# A nanobody against a TonB C-terminal domain, side chain by side chain

The starting design is a nanobody that sits across a strand and a helix of its target, a TonB C-terminal domain-containing protein from Bacteroidota.

Target sequence: MNIKNFTKVFLIFSIMLVSFNSFSQKKQILTEEEQVQEEVGKEIETAFKSEAFLKKMSKKFPTIKGYVVTDISVVQNGKIATFFKVDSDIKDNDFFEFLSDYLLNYKFNFKLPKQQKYKIRQTIEI

Starting nanobody: DVQLVESGGGLVQPGGSLRLSCAASESTFMKGQLAWYRQGPGEQRELVAVITSDGITFYADSVKGRFTISRDNAKNMVYLLMSNLRPEDTAVYYCNRSAFGPWGQGTQVTVSS

Co-folded model of the target and the binder:
Amino acid sequence: MNIKNFTKVFLIFSIMLVSFNSFSQKKQILTEEEQVQEEVGKEIETAFKSEAFLKKMSKKFPTIKGYVVTDISVVQNGKIATFFKVDSDIKDNDFFEFLSDYLLNYKFNFKLPKQQKYKIRQTIEI
Amino acid sequence: DVQLVESGGGLVQPGGSLRLSCAASESTFMKGQLAWYRQGPGEQRELVAVITSDGITFYADSVKGRFTISRDNAKNMVYLLMSNLRPEDTAVYYCNRSAFGPWGQGTQVTVSS
């Protein structure tokens, strides 16, 4: 086996191992509502600016721009349990179906104490 | 073309009870959250109660302890049991998933002596 080829295989395998370990890393538990609200805002803003999200928007909803005020409930395992439109200048119901599905499948990088839930109001720029 | 149809409203005296029903036209609507809203005369539509697909409930502060939301996924039904009704509960009641898309006609609840 060529030394250069062995090194490439080892490096690729090492990268995969590091990624796997990241999935196993323990999440922080947030105990204060203000901390939860701040962290929710940061993660949602980051998610909506991500290459993955913007690619989906450019394919499915290329002309959609505006604001959405939403109420979400964040539960113990760092998931969004409920999504509600509170206000928006966007009128496309297919977009709101997409947004609802996106947020209800989103997983935060934190957890809450047992049985703790927070209702969080967010304004999202699209 | 999925619809949610409200029924069970009526005239009731203060302190009385009513049970509202919401029928979903397709079982796929029962895979997600479902909610009751109400709109009083000259008011904005407001969220009253929510039930998630796995049965977790949330209530507006104004109705906690008096209203109970439930669902029967086999029958494609969501219910709102309203107890100890007050005049300020007078409204048209709607069911919806997430406050977007088409709204039904609603069902009128009137609490009056």

Every structure and binding outcome here is predicted, not measured. Numbering is sequential along each chain and follows no antibody scheme.

The nanobody's Gln33, Ala35, Tyr37, Leu47 and Val50 gather around target Phe84, on the strand. In CDR3, Ser98 hydrogen-bonds to that strand's backbone, Phe100 lies between strand and helix, and Arg97 and Gly101 reach the helix.

## CDR3 and CDR1 along the strand and helix

The first mutant, A99R, replaces a CDR3 alanine that only grazes target Phe84 and Lys85. Predicted affinity falls sharply, and no reliable binding mode emerges. A long, positive side chain may be awkward near Lys85 in this version of the loop, though the alanine's faint contacts explain little.

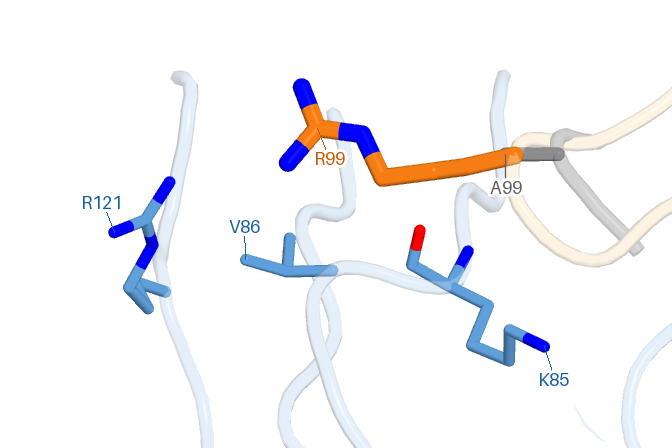
A99R laid onto the earlier pose, with the old side chain in gray, the new one in orange, and target Lys85, Val86 and Arg121 in blue. In every panel, a dashed line is a polar contact in that particular model; the text goes by what most predictions agree on, which may be fewer bonds.

R97L+G101Q changes the arginine that forms a salt bridge with target Glu97 and the glycine whose backbone hydrogen-bonds to target Asn93. The mutant ranks far lower and cannot be placed with confidence. Either the lost charge pair or the added bulk at position 101 could contribute.

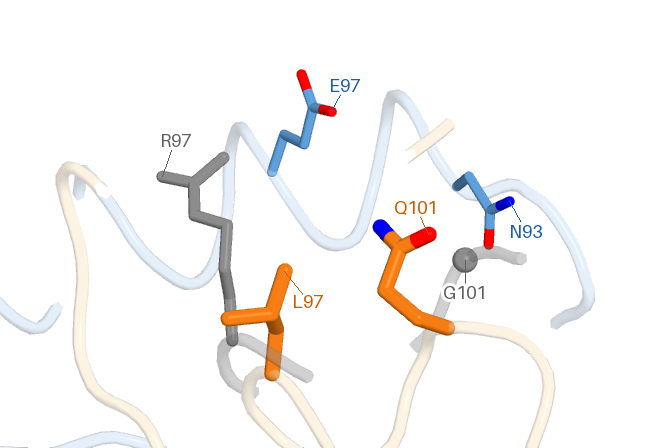
R97L+G101Q beside target Asn93 and Glu97.

F29R+G32K alters two CDR1 residues that have no lasting contact with the target. Predicted affinity rises, and this becomes the working design. Lys32 forms salt bridges with target Glu97 and Asp101, while Arg29 finds no steady partner and the nanobody's Phe58 leaves target Ser73. Matching the acidic helix with positive charge is the likely benefit, although neither substitution is tested alone.

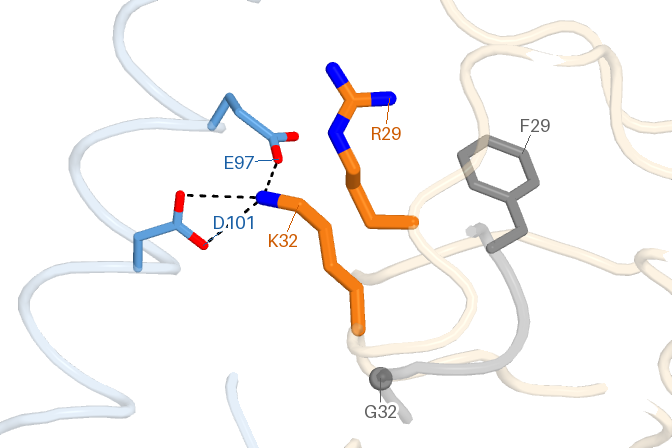
F29R+G32K with target Glu97 and Asp101.

S98D replaces the serine that rests against target Phe83 and hydrogen-bonds to the backbone of both that residue and Lys85. It scores far below the working design, with no convincing placement. A larger, charged side chain probably fits poorly against the strand, where it would have to shed water.

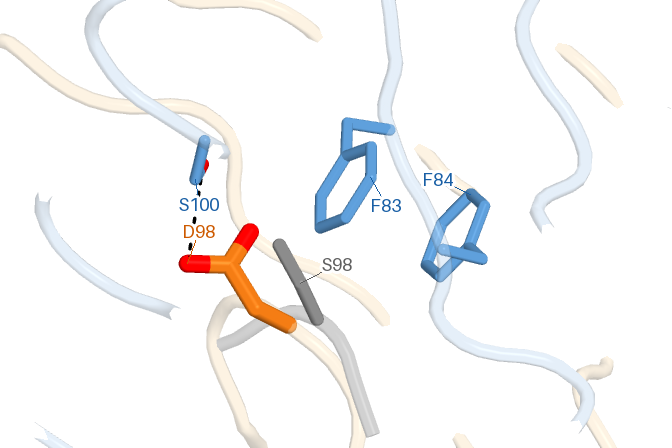
S98D next to target Phe83, Phe84 and Ser100.

Q33L+S98N changes the same serine along with Gln33, which lies against target Thr82 and Phe84 and hydrogen-bonds to the Phe83 backbone. This is expected to be a much weaker binder, and its position is uncertain. Leucine cannot supply a side-chain hydrogen bond, and asparagine may crowd the serine's space.

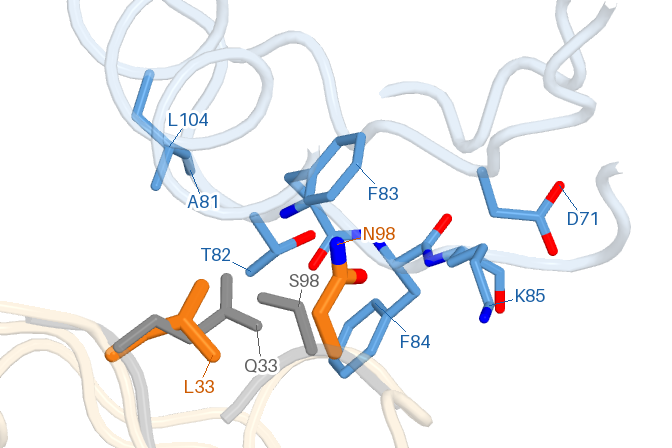
Q33L+S98N laid onto the earlier pose, along target Ala81 through Lys85.

In V50L+R97Y+G101H, the outgoing residues touch target Phe84, Glu97 and Asn93, respectively. The combination ranks far lower, and no dependable complex forms. Two new rings in CDR3 and a longer side chain facing Phe84 may overfill the interface, but their effects cannot be separated.

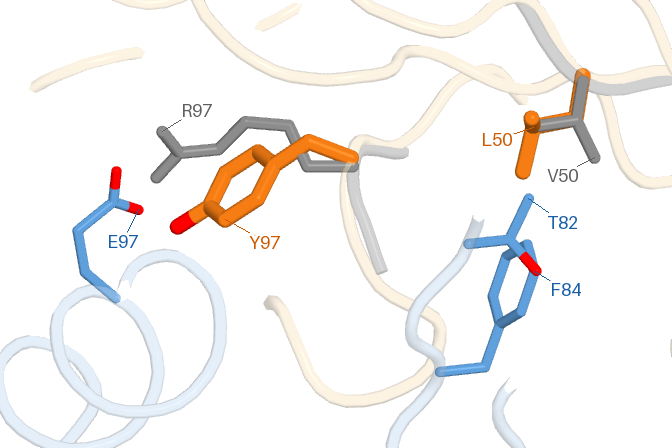
V50L and R97Y laid onto the earlier pose, with target Thr82, Phe84 and Glu97.

A99E puts an acid in place of the alanine that brushes target Phe84 and Lys85. It is expected to reduce affinity greatly, and the nanobody has no clear seat. Since both charges fare badly as single substitutions, size or loop shape may matter more here than the sign of the charge.

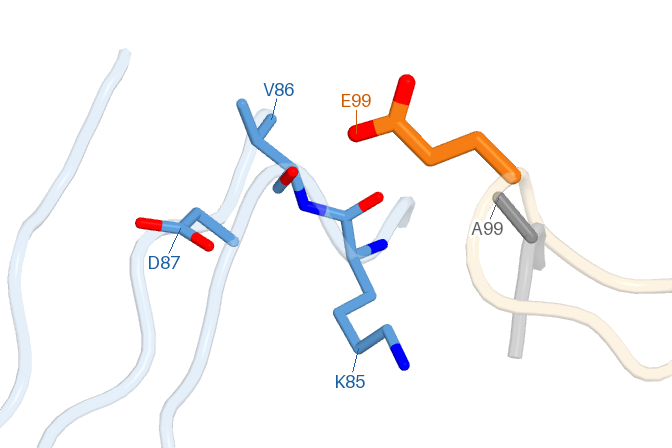
A99E laid onto the earlier pose, near target Lys85, Val86 and Asp87.

## The end of CDR3 and target Asn93

G101P replaces the glycine that meets target Asn93 through its backbone. The mutant scores above the working design and takes its place. Pro101 keeps the hydrogen bond and also packs against Asn93, although the nanobody's Phe100 loses contact with target Phe83. Proline restricts backbone motion, so it may steady the loop while adding a compact contact surface.

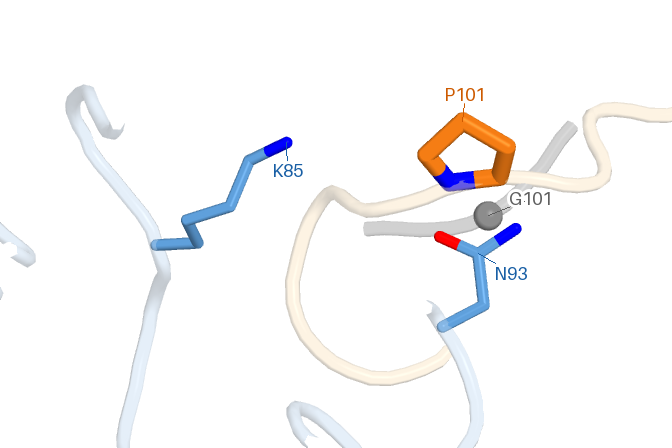
G101P with target Lys85 and Asn93.

D54V+R97K+F100L changes Asp54 and Arg97, which form salt bridges with target Lys79 and Glu97, and Phe100, which now contacts target Lys85, Asn93, Phe96 and Glu97. Predicted affinity drops steeply, leaving no trustworthy pose. Lysine preserves the charge at nanobody position 97, but losing an acid and an aromatic ring together may cost too much.

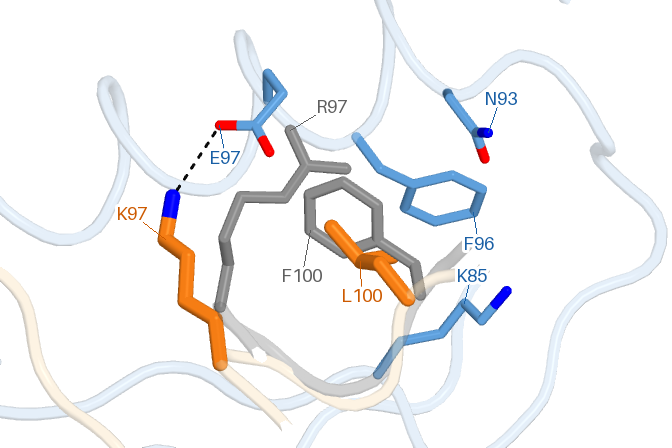
R97K and F100L among target Lys85, Asn93, Phe96 and Glu97.

P101I exchanges the proline that packs against and hydrogen-bonds to target Asn93. It ranks lower. Ile101 only skims Asn93, even as the nanobody's Ser98 and Phe100 gain contacts with target Phe84 and Phe83, respectively. This suggests that proline's shape matters more than its hydrophobicity.

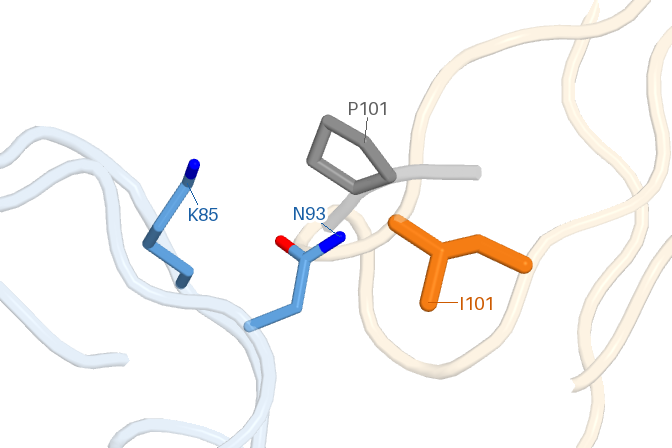
P101I beside target Lys85 and Asn93.

## The middle of CDR3

I56L+R97H+A99R replaces a CDR2 isoleucine with no steady contact, the arginine paired with target Glu97, and the alanine grazing target Lys85. Together they are expected to enhance affinity, and all three carry forward.

The new contacts are faint: Leu56 brushes target Ala81, His97 brushes Phe84, and Arg99 brushes Phe84 and Lys85. The nanobody's Gln33 also stops packing against target Phe84. These contacts do not explain the gain. Still, the result shows that Arg97's salt bridge is dispensable here, and that A99R, so costly alone in the starting design, can be accommodated in another setting.

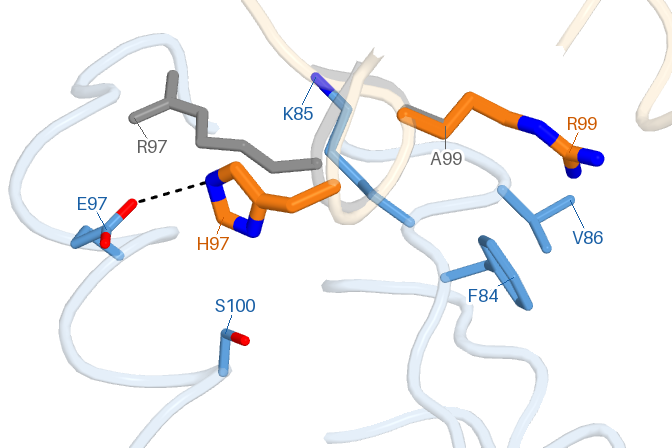
R97H and A99R with target Phe84, Lys85, Val86, Glu97 and Ser100.

S98A removes the hydroxyl that hydrogen-bonds to the backbone of target Phe83. Predicted affinity rises, and the working design now includes Ala98. It still packs against Phe83 and keeps the backbone hydrogen bond to target Lys85. Elsewhere, Gln33 regains target Phe84, Asp54 pairs with target Lys79, and His97 hydrogen-bonds to target Ser100. A smaller side chain may let the surrounding interface settle, outweighing the lost bond.

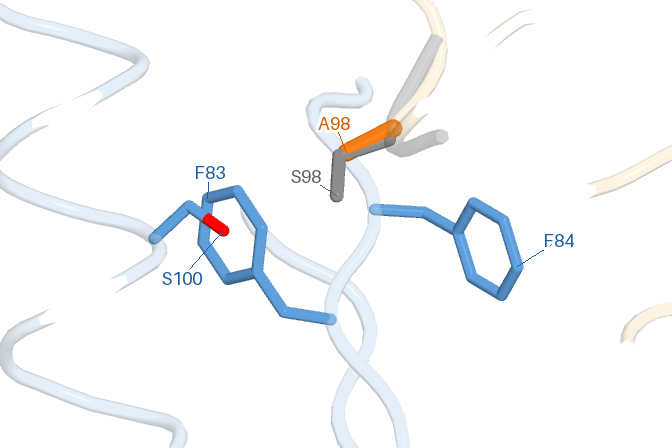
S98A next to target Phe83, Phe84 and Ser100.

H97Y+A98T+P101A alters the histidine bonded to target Ser100, the alanine against the strand and the proline on target Asn93. The mutant scores far below the working design and has no credible docking position. Threonine could crowd position 98, as aspartate and asparagine may, but the larger tyrosine or a looser loop could also be responsible.

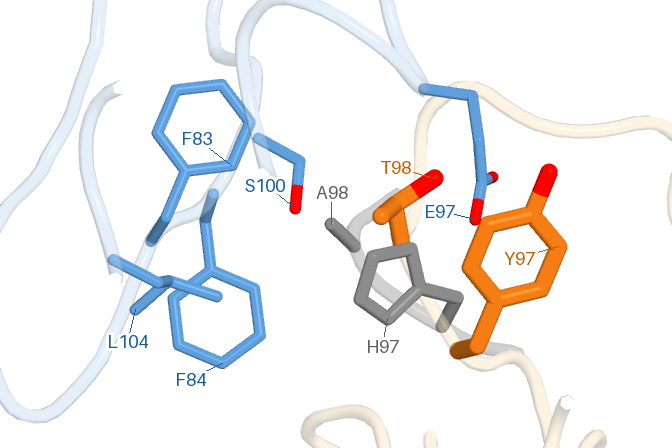
H97Y and A98T laid onto the earlier pose, near target Phe83, Phe84, Glu97 and Ser100.

## CDR1 from strand to helix

Q33V shortens the glutamine that contacts target Thr82 and Phe84 and bonds to the Phe83 backbone. Predicted affinity falls a long way, and the binding mode becomes uncertain. This single substitution isolates position 33, where valine probably lacks the reach and the polar tip needed to engage the strand.

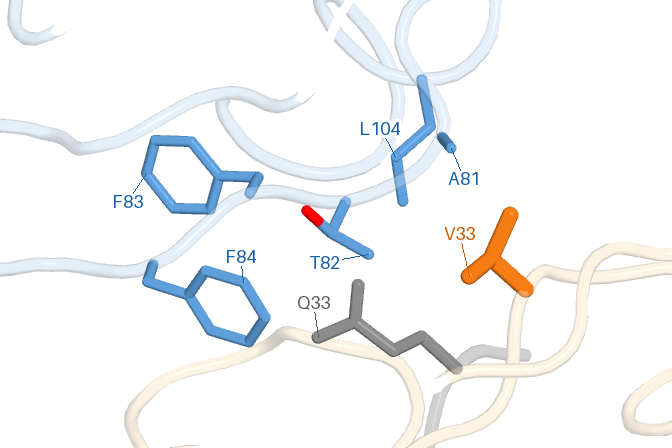
Q33V with target Ala81 through Phe84 and Leu104.

K32V+Q33M+A35R changes that glutamine, the lysine paired with target Glu97 and Asp101, and the alanine against target Phe84. A far weaker binder is expected, with no reliable fit. Plausible causes are that valine has no charge, methionine has no amide, and arginine brings bulk and charge to a hydrophobic contact.

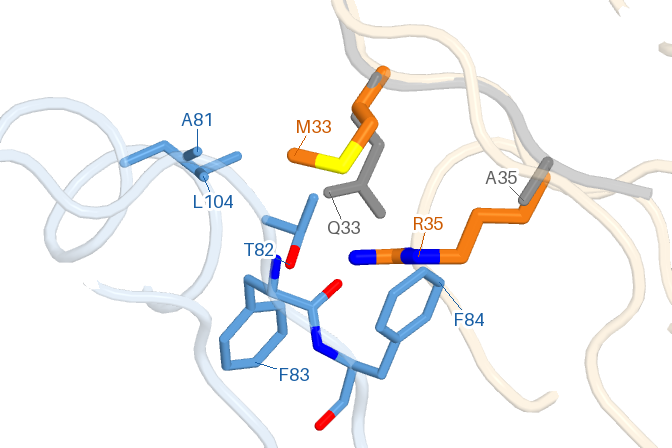
Q33M and A35R laid onto the earlier pose, along target Ala81 through Phe84.

R29K replaces an arginine that, in the current working design, forms a salt bridge with target Glu97. The mutant ranks lower. Lys29 hardly reaches Glu97, and the nanobody's Gln33, Asp54 and His97 lose their respective contacts with target Phe84, Lys79 and Ser100, although Phe100 gains target Asn93. Charge alone seems insufficient, and arginine's longer reach and broad tip may hold the pairing better.

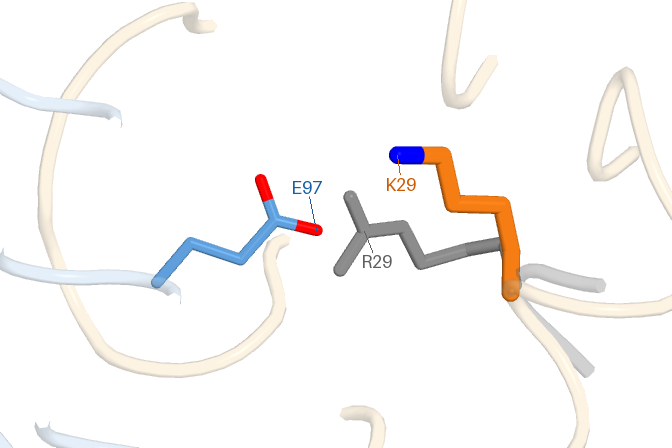
R29K and target Glu97.

R29E+H97F reverses the charge facing target Glu97 and replaces the histidine bonded to target Ser100. It is expected to reduce affinity severely. Glu29 has no stable partner, and Phe97 only grazes target Phe83 and Phe84. The salt bridges from Lys32 to target Asp101 and from Asp54 to target Lys79 also disappear. Repulsion from the acidic helix and the missing hydrogen bond may both contribute.

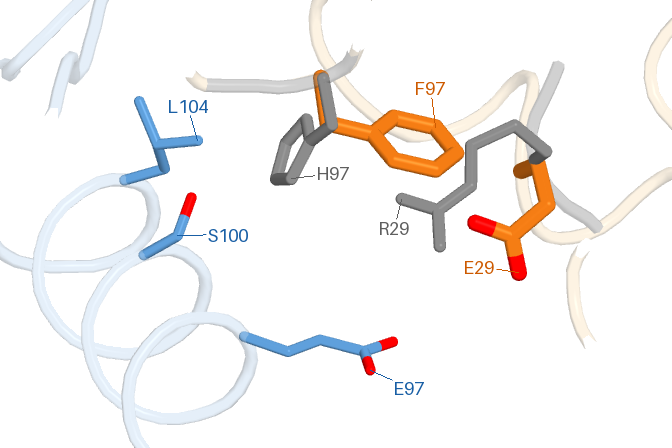
R29E+H97F with target Glu97, Ser100 and Leu104.

## The aromatic contact between strand and helix

R29L+F100Y changes the arginine paired with target Glu97 and the phenylalanine lying against target Lys85, Phe96 and Glu97. It ranks far lower, with no well-defined complex. Tyrosine's hydroxyl may be hard to accommodate, but leucine also removes a salt bridge, so the cause remains open.

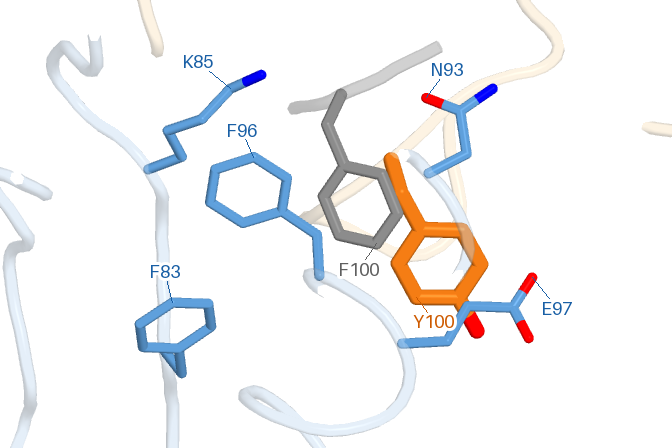
F100Y among target Phe83, Lys85, Asn93, Phe96 and Glu97.

F100L+P101L replaces the same phenylalanine and the proline resting on target Asn93. The pair scores far below the working design. Leu100 keeps target Lys85 and Phe96 but loses Glu97, and Leu101 makes no lasting contact. The nanobody's His97 switches its hydrogen bond from target Ser100 to Glu97, and its Val50 leaves target Thr82. Leucine probably reproduces neither phenylalanine's broad face nor proline's stiffness.

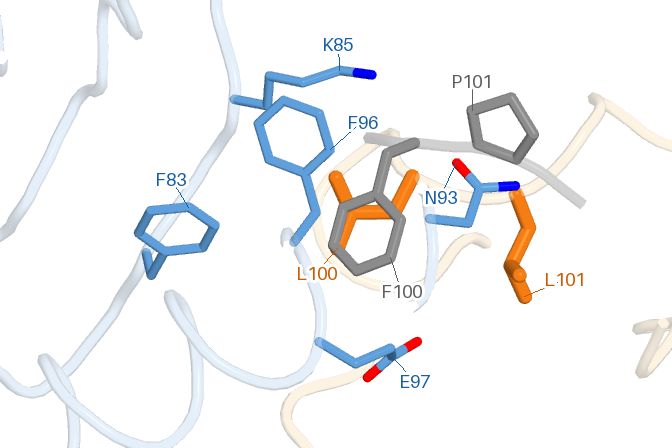
F100L+P101L among target Phe83, Lys85, Asn93, Phe96 and Glu97.

## The whole interface

The best design carries F29R+G32K+I56L+R97H+S98A+A99R+G101P. It ranks far above the starting nanobody, and its interface is predicted with confidence.

Final sequence: DVQLVESGGGLVQPGGSLRLSCAASESTRMKKQLAWYRQGPGEQRELVAVITSDGLTFYADSVKGRFTISRDNAKNMVYLLMSNLRPEDTAVYYCNHARFPPWGQGTQVTVSS

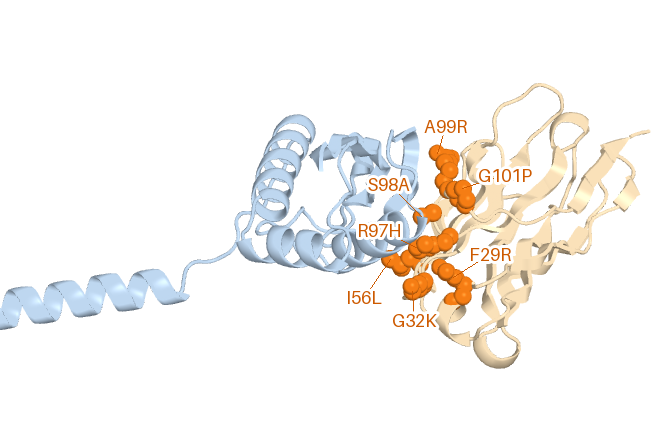
The final complex, with the target in pale blue, the nanobody in pale orange, and side chains that differ from the start as orange spheres.

Along the target's strand, the predictions favor close packing and hydrogen bonds to the backbone. Nanobody position 33 does best with glutamine, and position 98 with a very small residue, alanine ahead of serine. The nanobody's Ala35, Tyr37, Leu47 and Val50 surround target Phe84, its Phe58 covers target Ala81, Thr82 and Lys117, and its Asp54 pairs with target Lys79, though none of these is tested alone.

Along the helix, the predictions favor positive side chains facing target Glu97 and Asp101: lysine at nanobody position 32, and arginine ahead of lysine at 29. In CDR3 they favor Phe100 against target Phe96 and Pro101 against target Asn93, with His97 offering a hydrogen bond to target Ser100. The nanobody's Leu56 and Arg99 have no demonstrated benefit of their own.

The changes to avoid, by these predictions, are a larger or charged residue at nanobody position 98, a hydrophobic replacement for Gln33, loss of positive charge in CDR1, and replacement of the rings at 100 and 101. Charge at position 99 calls for caution, because its modelled effect appears to depend on the rest of the design.